Student: The target is the YolD-like protein from Dialister: MSDKKRAVQFLPFNGLRGYDEMIRKKRKIKEPKKEISERRGAFLDLMIRSMSRGDLIRCIFYKEDHYEEESGIASKVDEIKKEIVVNDKTIPFSDIWELHDWGRAK

The starting nanobody, numbered sequentially along its chain, is: EVQLVESGGGLVQPGRSLTLSCAASGFTISGKVMGWYRQAPGKQRELVAAIYGESTNYADSVKGRFTISRDNAKNSIYLQMNSLRPEDTALYYCAAVNSERQSLYWGQGTQVTVSS

Backbone model:
Amino acid sequence: MSDKKRAVQFLPFNGLRGYDEMIRKKRKIKEPKKEISERRGAFLDLMIRSMSRGDLIRCIFYKEDHYEEESGIASKVDEIKKEIVVNDKTIPFSDIWELHDWGRAK
Amino acid sequence: EVQLVESGGGLVQPGRSLTLSCAASGFTISGKVMGWYRQAPGKQRELVAAIYGESTNYADSVKGRFTISRDNAKNSIYLQMNSLRPEDTALYYCAAVNSERQSLYWGQGTQVTVSS
């Protein structure tokens, strides 16, 4: 990982690149919600239906006006409410764009 | 190179049973997310059952009647369908997760027809 340092008059240390990247990652890149194709929908449906509490996952999901990424332990998979809980974030199934499962394949 | 081949479909009377089989080649099913889908004429393809490790899950419409299972030695999954109803009539597909492409591998499908 390259650390691109930049002098900022309000910051006395030379670690600005890491801070700037963190700010950019948290910055909302506003975009409309992508339509889920039948092909992607089938994949997501199978992945969600196969998930269990305790699985280690990485999820890209839509929130309000932008996409976010959350990686962590799925603490709940609620098929009645149609949502998962990852690191205390509640993510509706309908907002998921990508879903990766690292737990049991390892 | 990856292939999923379904078999065991047919015409049956309501209340009867069928077992579908899906033989996989080109990958080992152990540790794979796999499932059965069905598509009735004029309807969208729907997930019927999923299996991942020892975990299974079912669509509400088939719970208690259908059972998905895995045989790692034969590199195959199965769908035991009991108490079949006319509304179970569909083309049934085996599927396996392709994690790299966020997509599924599909079989060709096997027809199940439950005539009233």
């Amino acid at each position: 990982m390259s650390d691109k340092k930049r002098a900022v008059q309000f910051l006395p240390f030379n670690g600005l690149r890491g801070y700037d990247e963190m700010i950019r990652k948290k910055r909302k890149i506003k975009e409309p919600k992508k339509e889920i194709s039948e092909r992607r929908g089938a994949f997501l449906d199978l992945m969600i239906r196969s998930m269990s509490r305790g699985d280690l996952i990485r999820c890209i999901f839509y929130k309000e006006d932008h996409y976010e990424e959350e990686s962590g332990i799925a603490s709940k998979v609620d098929e009645i409410k149609k949502e998962i809980v990852v690191n205390d974030k509640t993510i509706p199934f309908s907002d998921i764009w990508e879903l990766h499962d690292w737990g049991r394949a390892k | 190179e990856v292939q999923l081949v379904e078999s065991g479909g047919g015409l049956v009377q309501p209340g009867r049973s069928l077992t579908l089989s899906c033989a996989a080649s080109g990958f080992t099913i152990s540790g794979k997310v796999m499932g059965w889908y069905r598509q009735a004429p004029g309807k969208q393809r729907e997930l019927v059952a999923a299996i991942y490790g020892e975990s299974t899950n079912y669509a509400d419409s088939v719970k208690g009647r259908f059972t998905i299972s895995r045989d790692n030695a034969k590199n195959s999954i199965y769908l035991q369908m009991n108490s079949l109803r006319p509304e179970d009539t569909a083309l049934y597909y085996c599927a396996a997760v392709n994690s790299e492409r966020q997509s599924l591998y599909w079989g060709q499908g096997t027809q199940v027809t439950v005539s009233s």

Tutor: Every structure and binding effect here is a model's prediction, with nothing measured.

Student: Binder Y52, in CDR2, rests against target S50, D101 and R104, hydrogen bonding to D101 and the R104 backbone. Would Y to L at position 52 hurt the binder's grip?

Tutor: No, predicted binding holds about steady, and the parent sequence stays. Leucine only grazes those residues, suggesting that tyrosine's bonds add little overall.

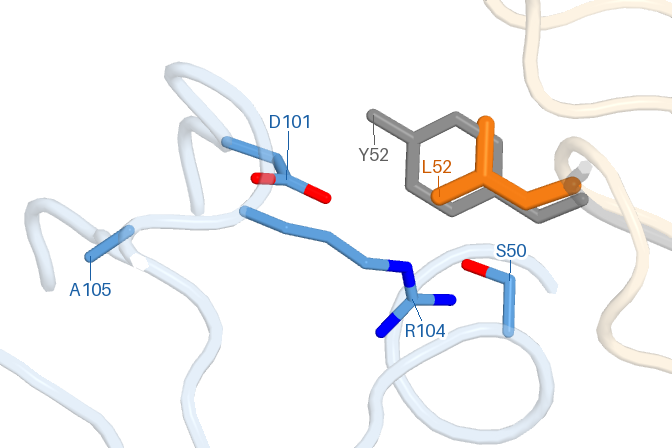
Y to L at position 52, with the old side chain gray, the new orange, and target S50, D101 and R104 blue. Throughout, dashed lines are the polar contacts of just the one model drawn; some don't hold up in repeat predictions, and the text doesn't count them.

Student: Binder S55, in CDR2, brushes target S52 and R104. After S to N at position 55, is binding more or less avid?

Tutor: More avid, the model suggests, so this becomes the parent sequence. Asparagine hydrogen bonds to target S52 and the S50 backbone, probably thanks to its longer reach.

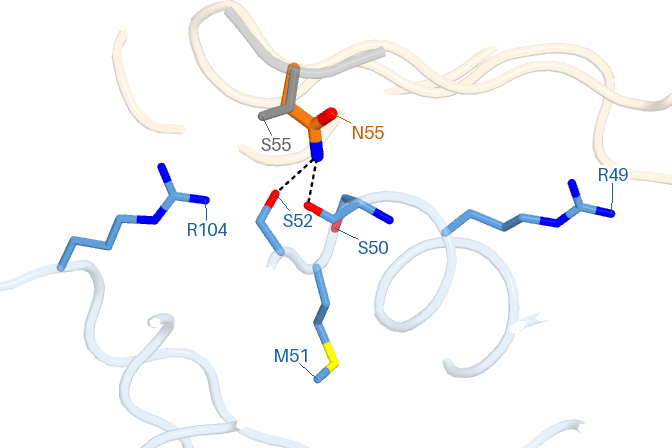
S to N at position 55, beside target S50, M51 and S52.

Student: Given those two bonds, is N to Q at position 55 likely to be harmful?

Tutor: Yes, it is predicted to be very harmful, so asparagine stays. Glutamine keeps only the bond to target S52, the pose shifts, and binder Q102 loses target H100. The extra methylene may not fit.

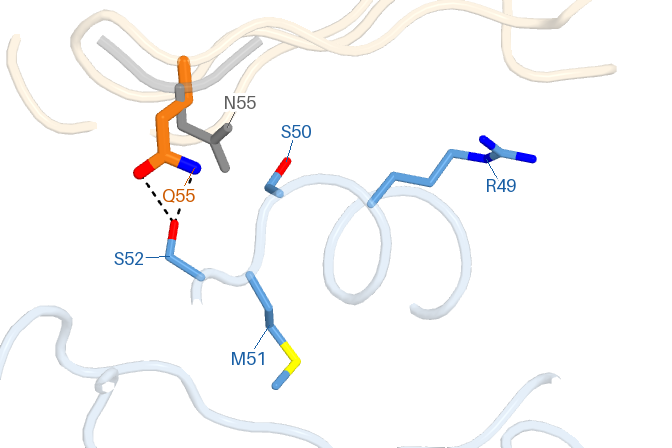
N to Q at position 55, beside target S50, M51 and S52.

Student: Binder V97, in CDR3, nestles against target F43, L46 and M47. With V to Y at position 97, is binding tightened or loosened?

Tutor: Greatly loosened, by prediction, so valine stays. No reliable pose emerges, but tyrosine is plausibly too large for this hydrophobic helix face.

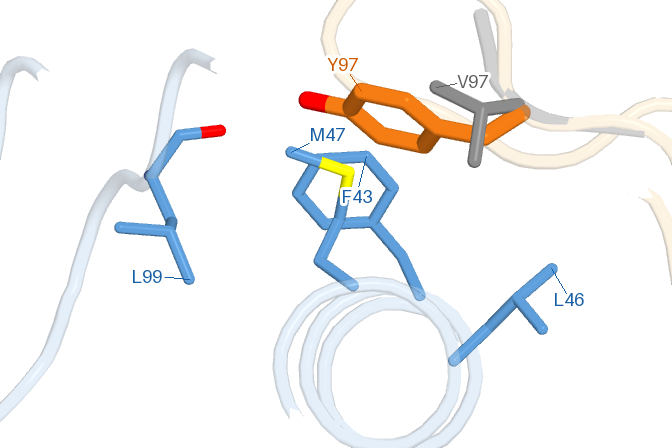
V to Y at position 97, overlaid on the parent's pose beside target F43, L46 and M47.

Student: Binder S103, in CDR3, just grazes target F43. Does S to I at position 103 enhance affinity over the parent sequence?

Tutor: No, computed affinity is sharply diminished, and serine stays. The model cannot place this variant confidently, and serine's faint contact doesn't explain why.

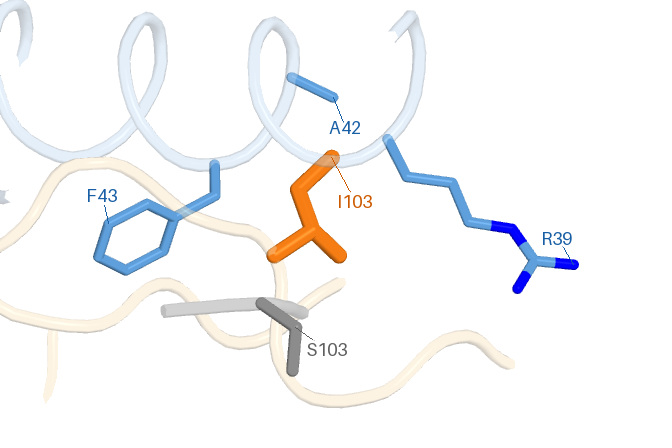
S to I at position 103, overlaid on the parent's pose beside target R39, A42 and F43.

Student: Binder L104, in CDR3, lies against target A42 and F43. What verdict would you give L to M at position 104?

Tutor: Strongly unfavourable; predicted binding drops, and leucine stays. The pose becomes uncertain, perhaps because flexible methionine matches the helix less well than branched leucine.

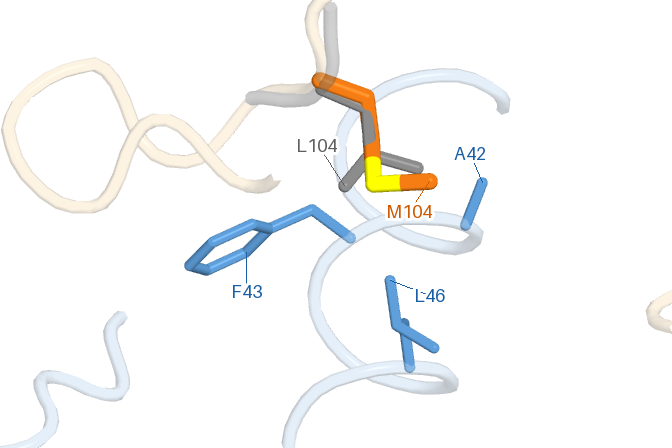
L to M at position 104, beside target A42, F43 and L46.

Student: Binder Q102, in CDR3, contacts target F43, E98 and H100 and hydrogen bonds to the L99 backbone. Would Q to K at position 102 hurt the grip?

Tutor: Yes, it is expected to weaken binding, so glutamine stays. Lysine forms a salt bridge with target E98, but loses the backbone bond and approaches the target's positive R58. Those costs probably outweigh the gain.

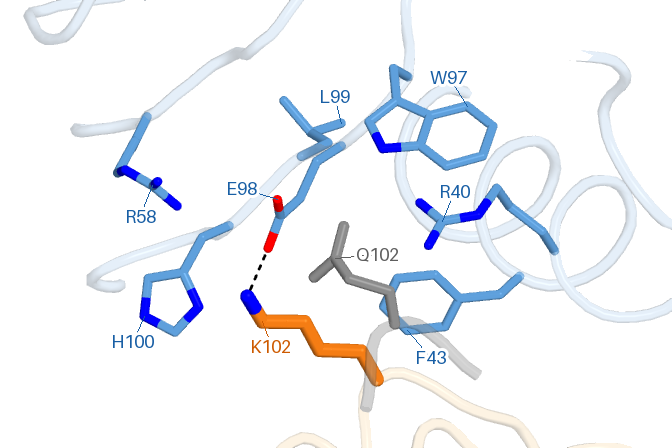
Q to K at position 102, among target F43, R58, E98 and L99.

Student: Back to binder S103, at the edge of target F43. After S to V at position 103, is binding more or less avid?

Tutor: Far less avid in the model, so serine stays. Again there is no dependable pose. Valine and isoleucine both branch next to the backbone, which this loop may tolerate poorly.

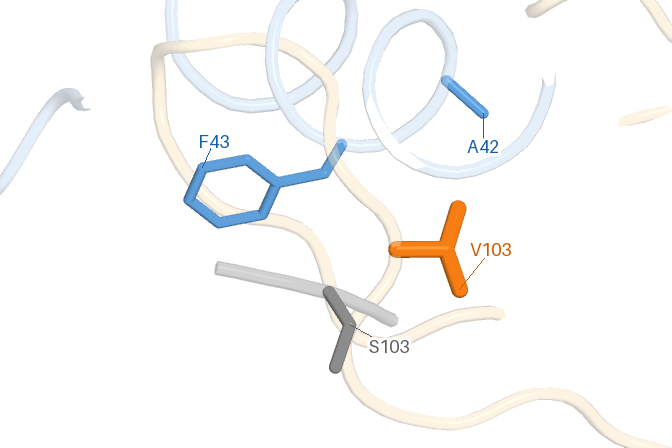
S to V at position 103, overlaid on the parent's pose beside target A42 and F43.

Student: At that same serine, is S to M at position 103 likely to be harmful?

Tutor: Yes, harm is predicted, though less severe, and serine remains. Methionine meets target R39, and binder L104 gains a backbone bond there, but binder Y37 loses its bond to target A42 and its contact with L46. An unbranched chain seems to fit at the expense of other contacts.

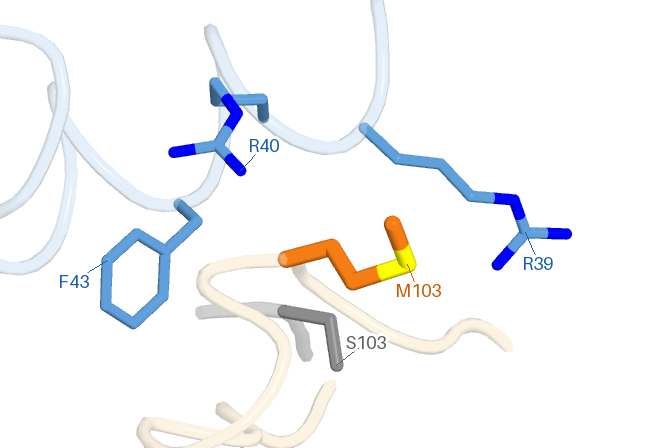
S to M at position 103, beside target R39, R40 and F43.

Student: Binder V33, in CDR1, sits against target L46 and S50. With V to A at position 33, is binding tightened or loosened?

Tutor: Tightened, by the look of the prediction, and the mutation is carried forward. Alanine hardly reaches either residue, but binder A50 now meets target R49. Less bulk may let the helix settle closer.

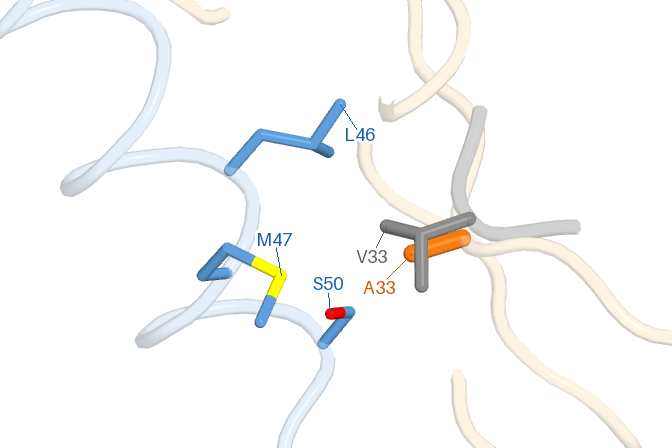
V to A at position 33, beside target L46, M47 and S50.

Student: One variant combines A to L at position 50, Y to N at position 58 and S to G at position 103. In CDR2, binder A50 contacts target R49 and binder Y58 brushes it, while the serine grazes target F43. Is affinity enhanced over the parent sequence?

Tutor: No, modelled affinity is much diminished, and none is kept. Leucine contacts target L46 and R49, asparagine has no lasting partner, and glycine skims target R39 and F43. In the binder's framework, L47 loses target D45 and R49, and Y37 loses its bond to target A42. Leucine may crowd the helix, but the mutations' effects cannot be separated.

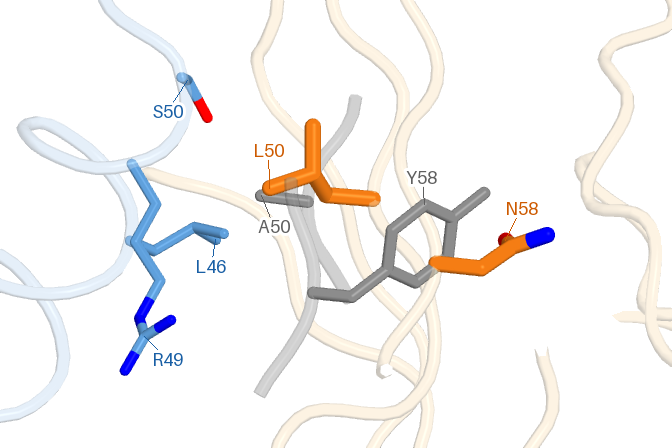
A to L at position 50 and Y to N at position 58, beside target L46, R49 and S50.

Student: Binder G35, in CDR1, lightly touches target L46. What is your verdict on G to M at position 35?

Tutor: Unfavourable; computed binding falls steeply, and glycine stays. No trustworthy pose results, possibly because a long side chain takes space the target helix needs.

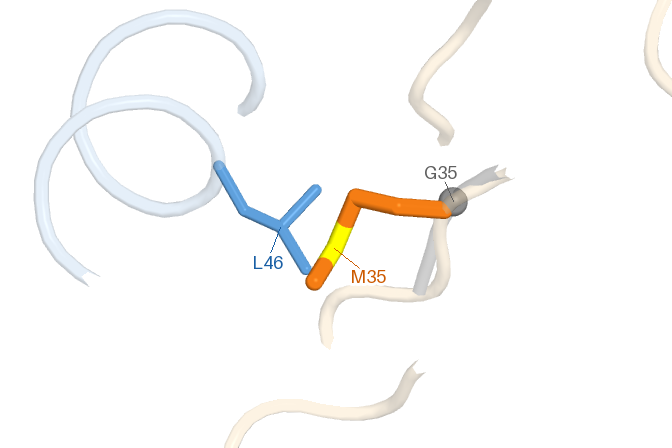
G to M at position 35, overlaid on the parent's pose beside target L46.

Student: Binder Y52 now contacts target S50 and D101, hydrogen bonding to the latter. Would Y to R at position 52 hurt the grip?

Tutor: No, it is predicted to improve it, and arginine joins the parent sequence. It forms salt bridges with target D55 and D101. Positive charge seems to offer this acidic patch something neither tyrosine nor leucine can.

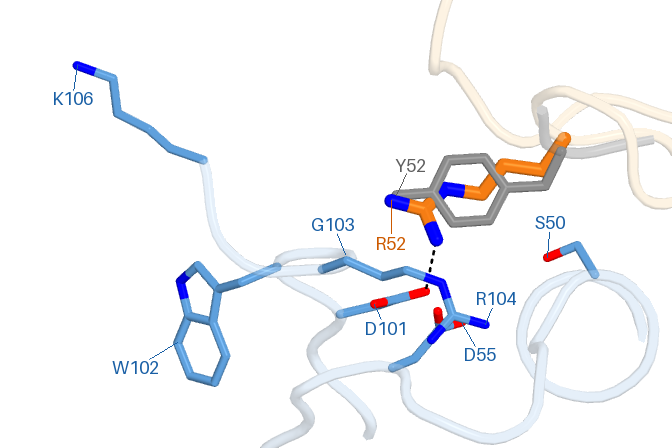
Y to R at position 52, among target S50, D55 and D101.

Student: Binder G35 again, just touching target L46. After G to W at position 35, is binding more or less avid?

Tutor: Much less avid, the model suggests, so glycine remains. This variant also lacks a reliable placement, consistent with too little room for bulk.

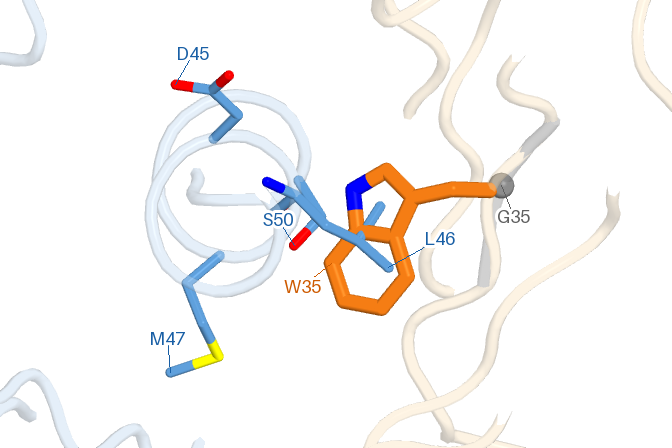
G to W at position 35, overlaid on the parent's pose beside target D45, L46 and M47.

Student: Binder N55 now hydrogen bonds to target S52 and the backbones of S50 and M51. Is N to G at position 55 likely to be harmful?

Tutor: No, it is predicted to be roughly neutral, and the parent sequence is unchanged. Glycine makes no lasting contact, while binder R52 gains one with target S50. That, or glycine's backbone freedom, may offset the lost bonds.

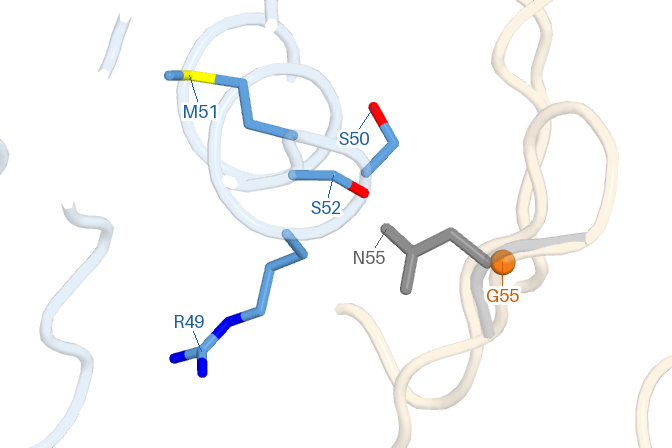
N to G at position 55, beside target S50, M51 and S52.

Student: Consider K to R at position 32, V to A at position 97 and S to Q at position 99 together. Binder K32, in CDR1, has no stable target contact. In CDR3, the valine meets target F43, L46 and M47, and the serine brushes target H100. Is affinity enhanced over the parent sequence?

Tutor: Yes, predicted affinity is enhanced, and all three are kept. Arginine makes no stable contact, alanine retains target F43, and glutamine lies against target M47 and D101, bonding to the D101 backbone. Binder R52 also bonds to that backbone, and binder A33 meets target L46. Alanine may make room for glutamine, but no single mutation can be credited.

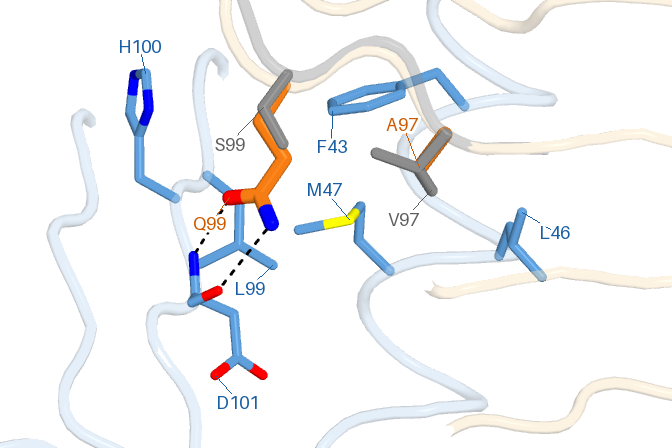
S to Q at position 99 and V to A at position 97, among target F43, M47 and D101.

Student: Which variant ranks highest overall?

Tutor: That last one, predicted to bind far better than the start. It carries R32, A33, R52, N55, A97 and Q99: EVQLVESGGGLVQPGRSLTLSCAASGFTISGRAMGWYRQAPGKQRELVAAIRGENTNYADSVKGRFTISRDNAKNSIYLQMNSLRPEDTALYYCAAANQERQSLYWGQGTQVTVSS

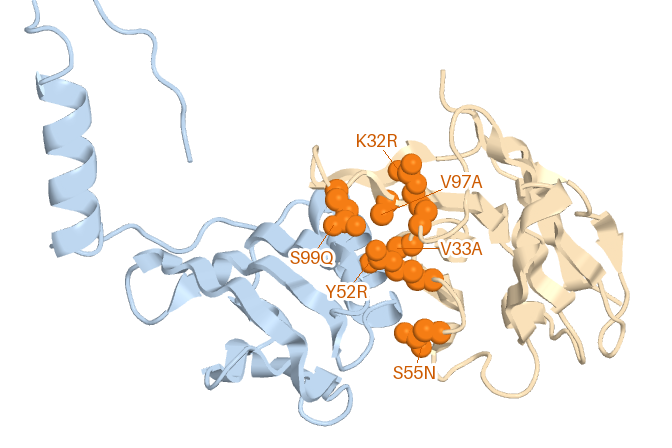
The whole final complex, with the target pale blue, the binder pale orange, and side chains that differ from the start as orange spheres.

Student: What does this target want from a binder?

Tutor: The predictions favour a close hydrophobic fit along the target helix from A42 to R49, supplied by binder Y37, L47, L104 and W106, with small residues at positions 33 and 35, and probably 50 and 97.

Around it, they favour polar partners: a positive arginine at binder position 52 for target D101, glutamines at 99 and 102 for the target strand's backbone, and binder N57 for target R49 and E79. Binder position 55 suits asparagine, with glycine comparable once arginine occupies 52.

In the binder, they disfavour bulk at 35 and 97, glutamine at 55, lysine at 102, methionine at 104, and larger hydrophobic replacements for serine at 103.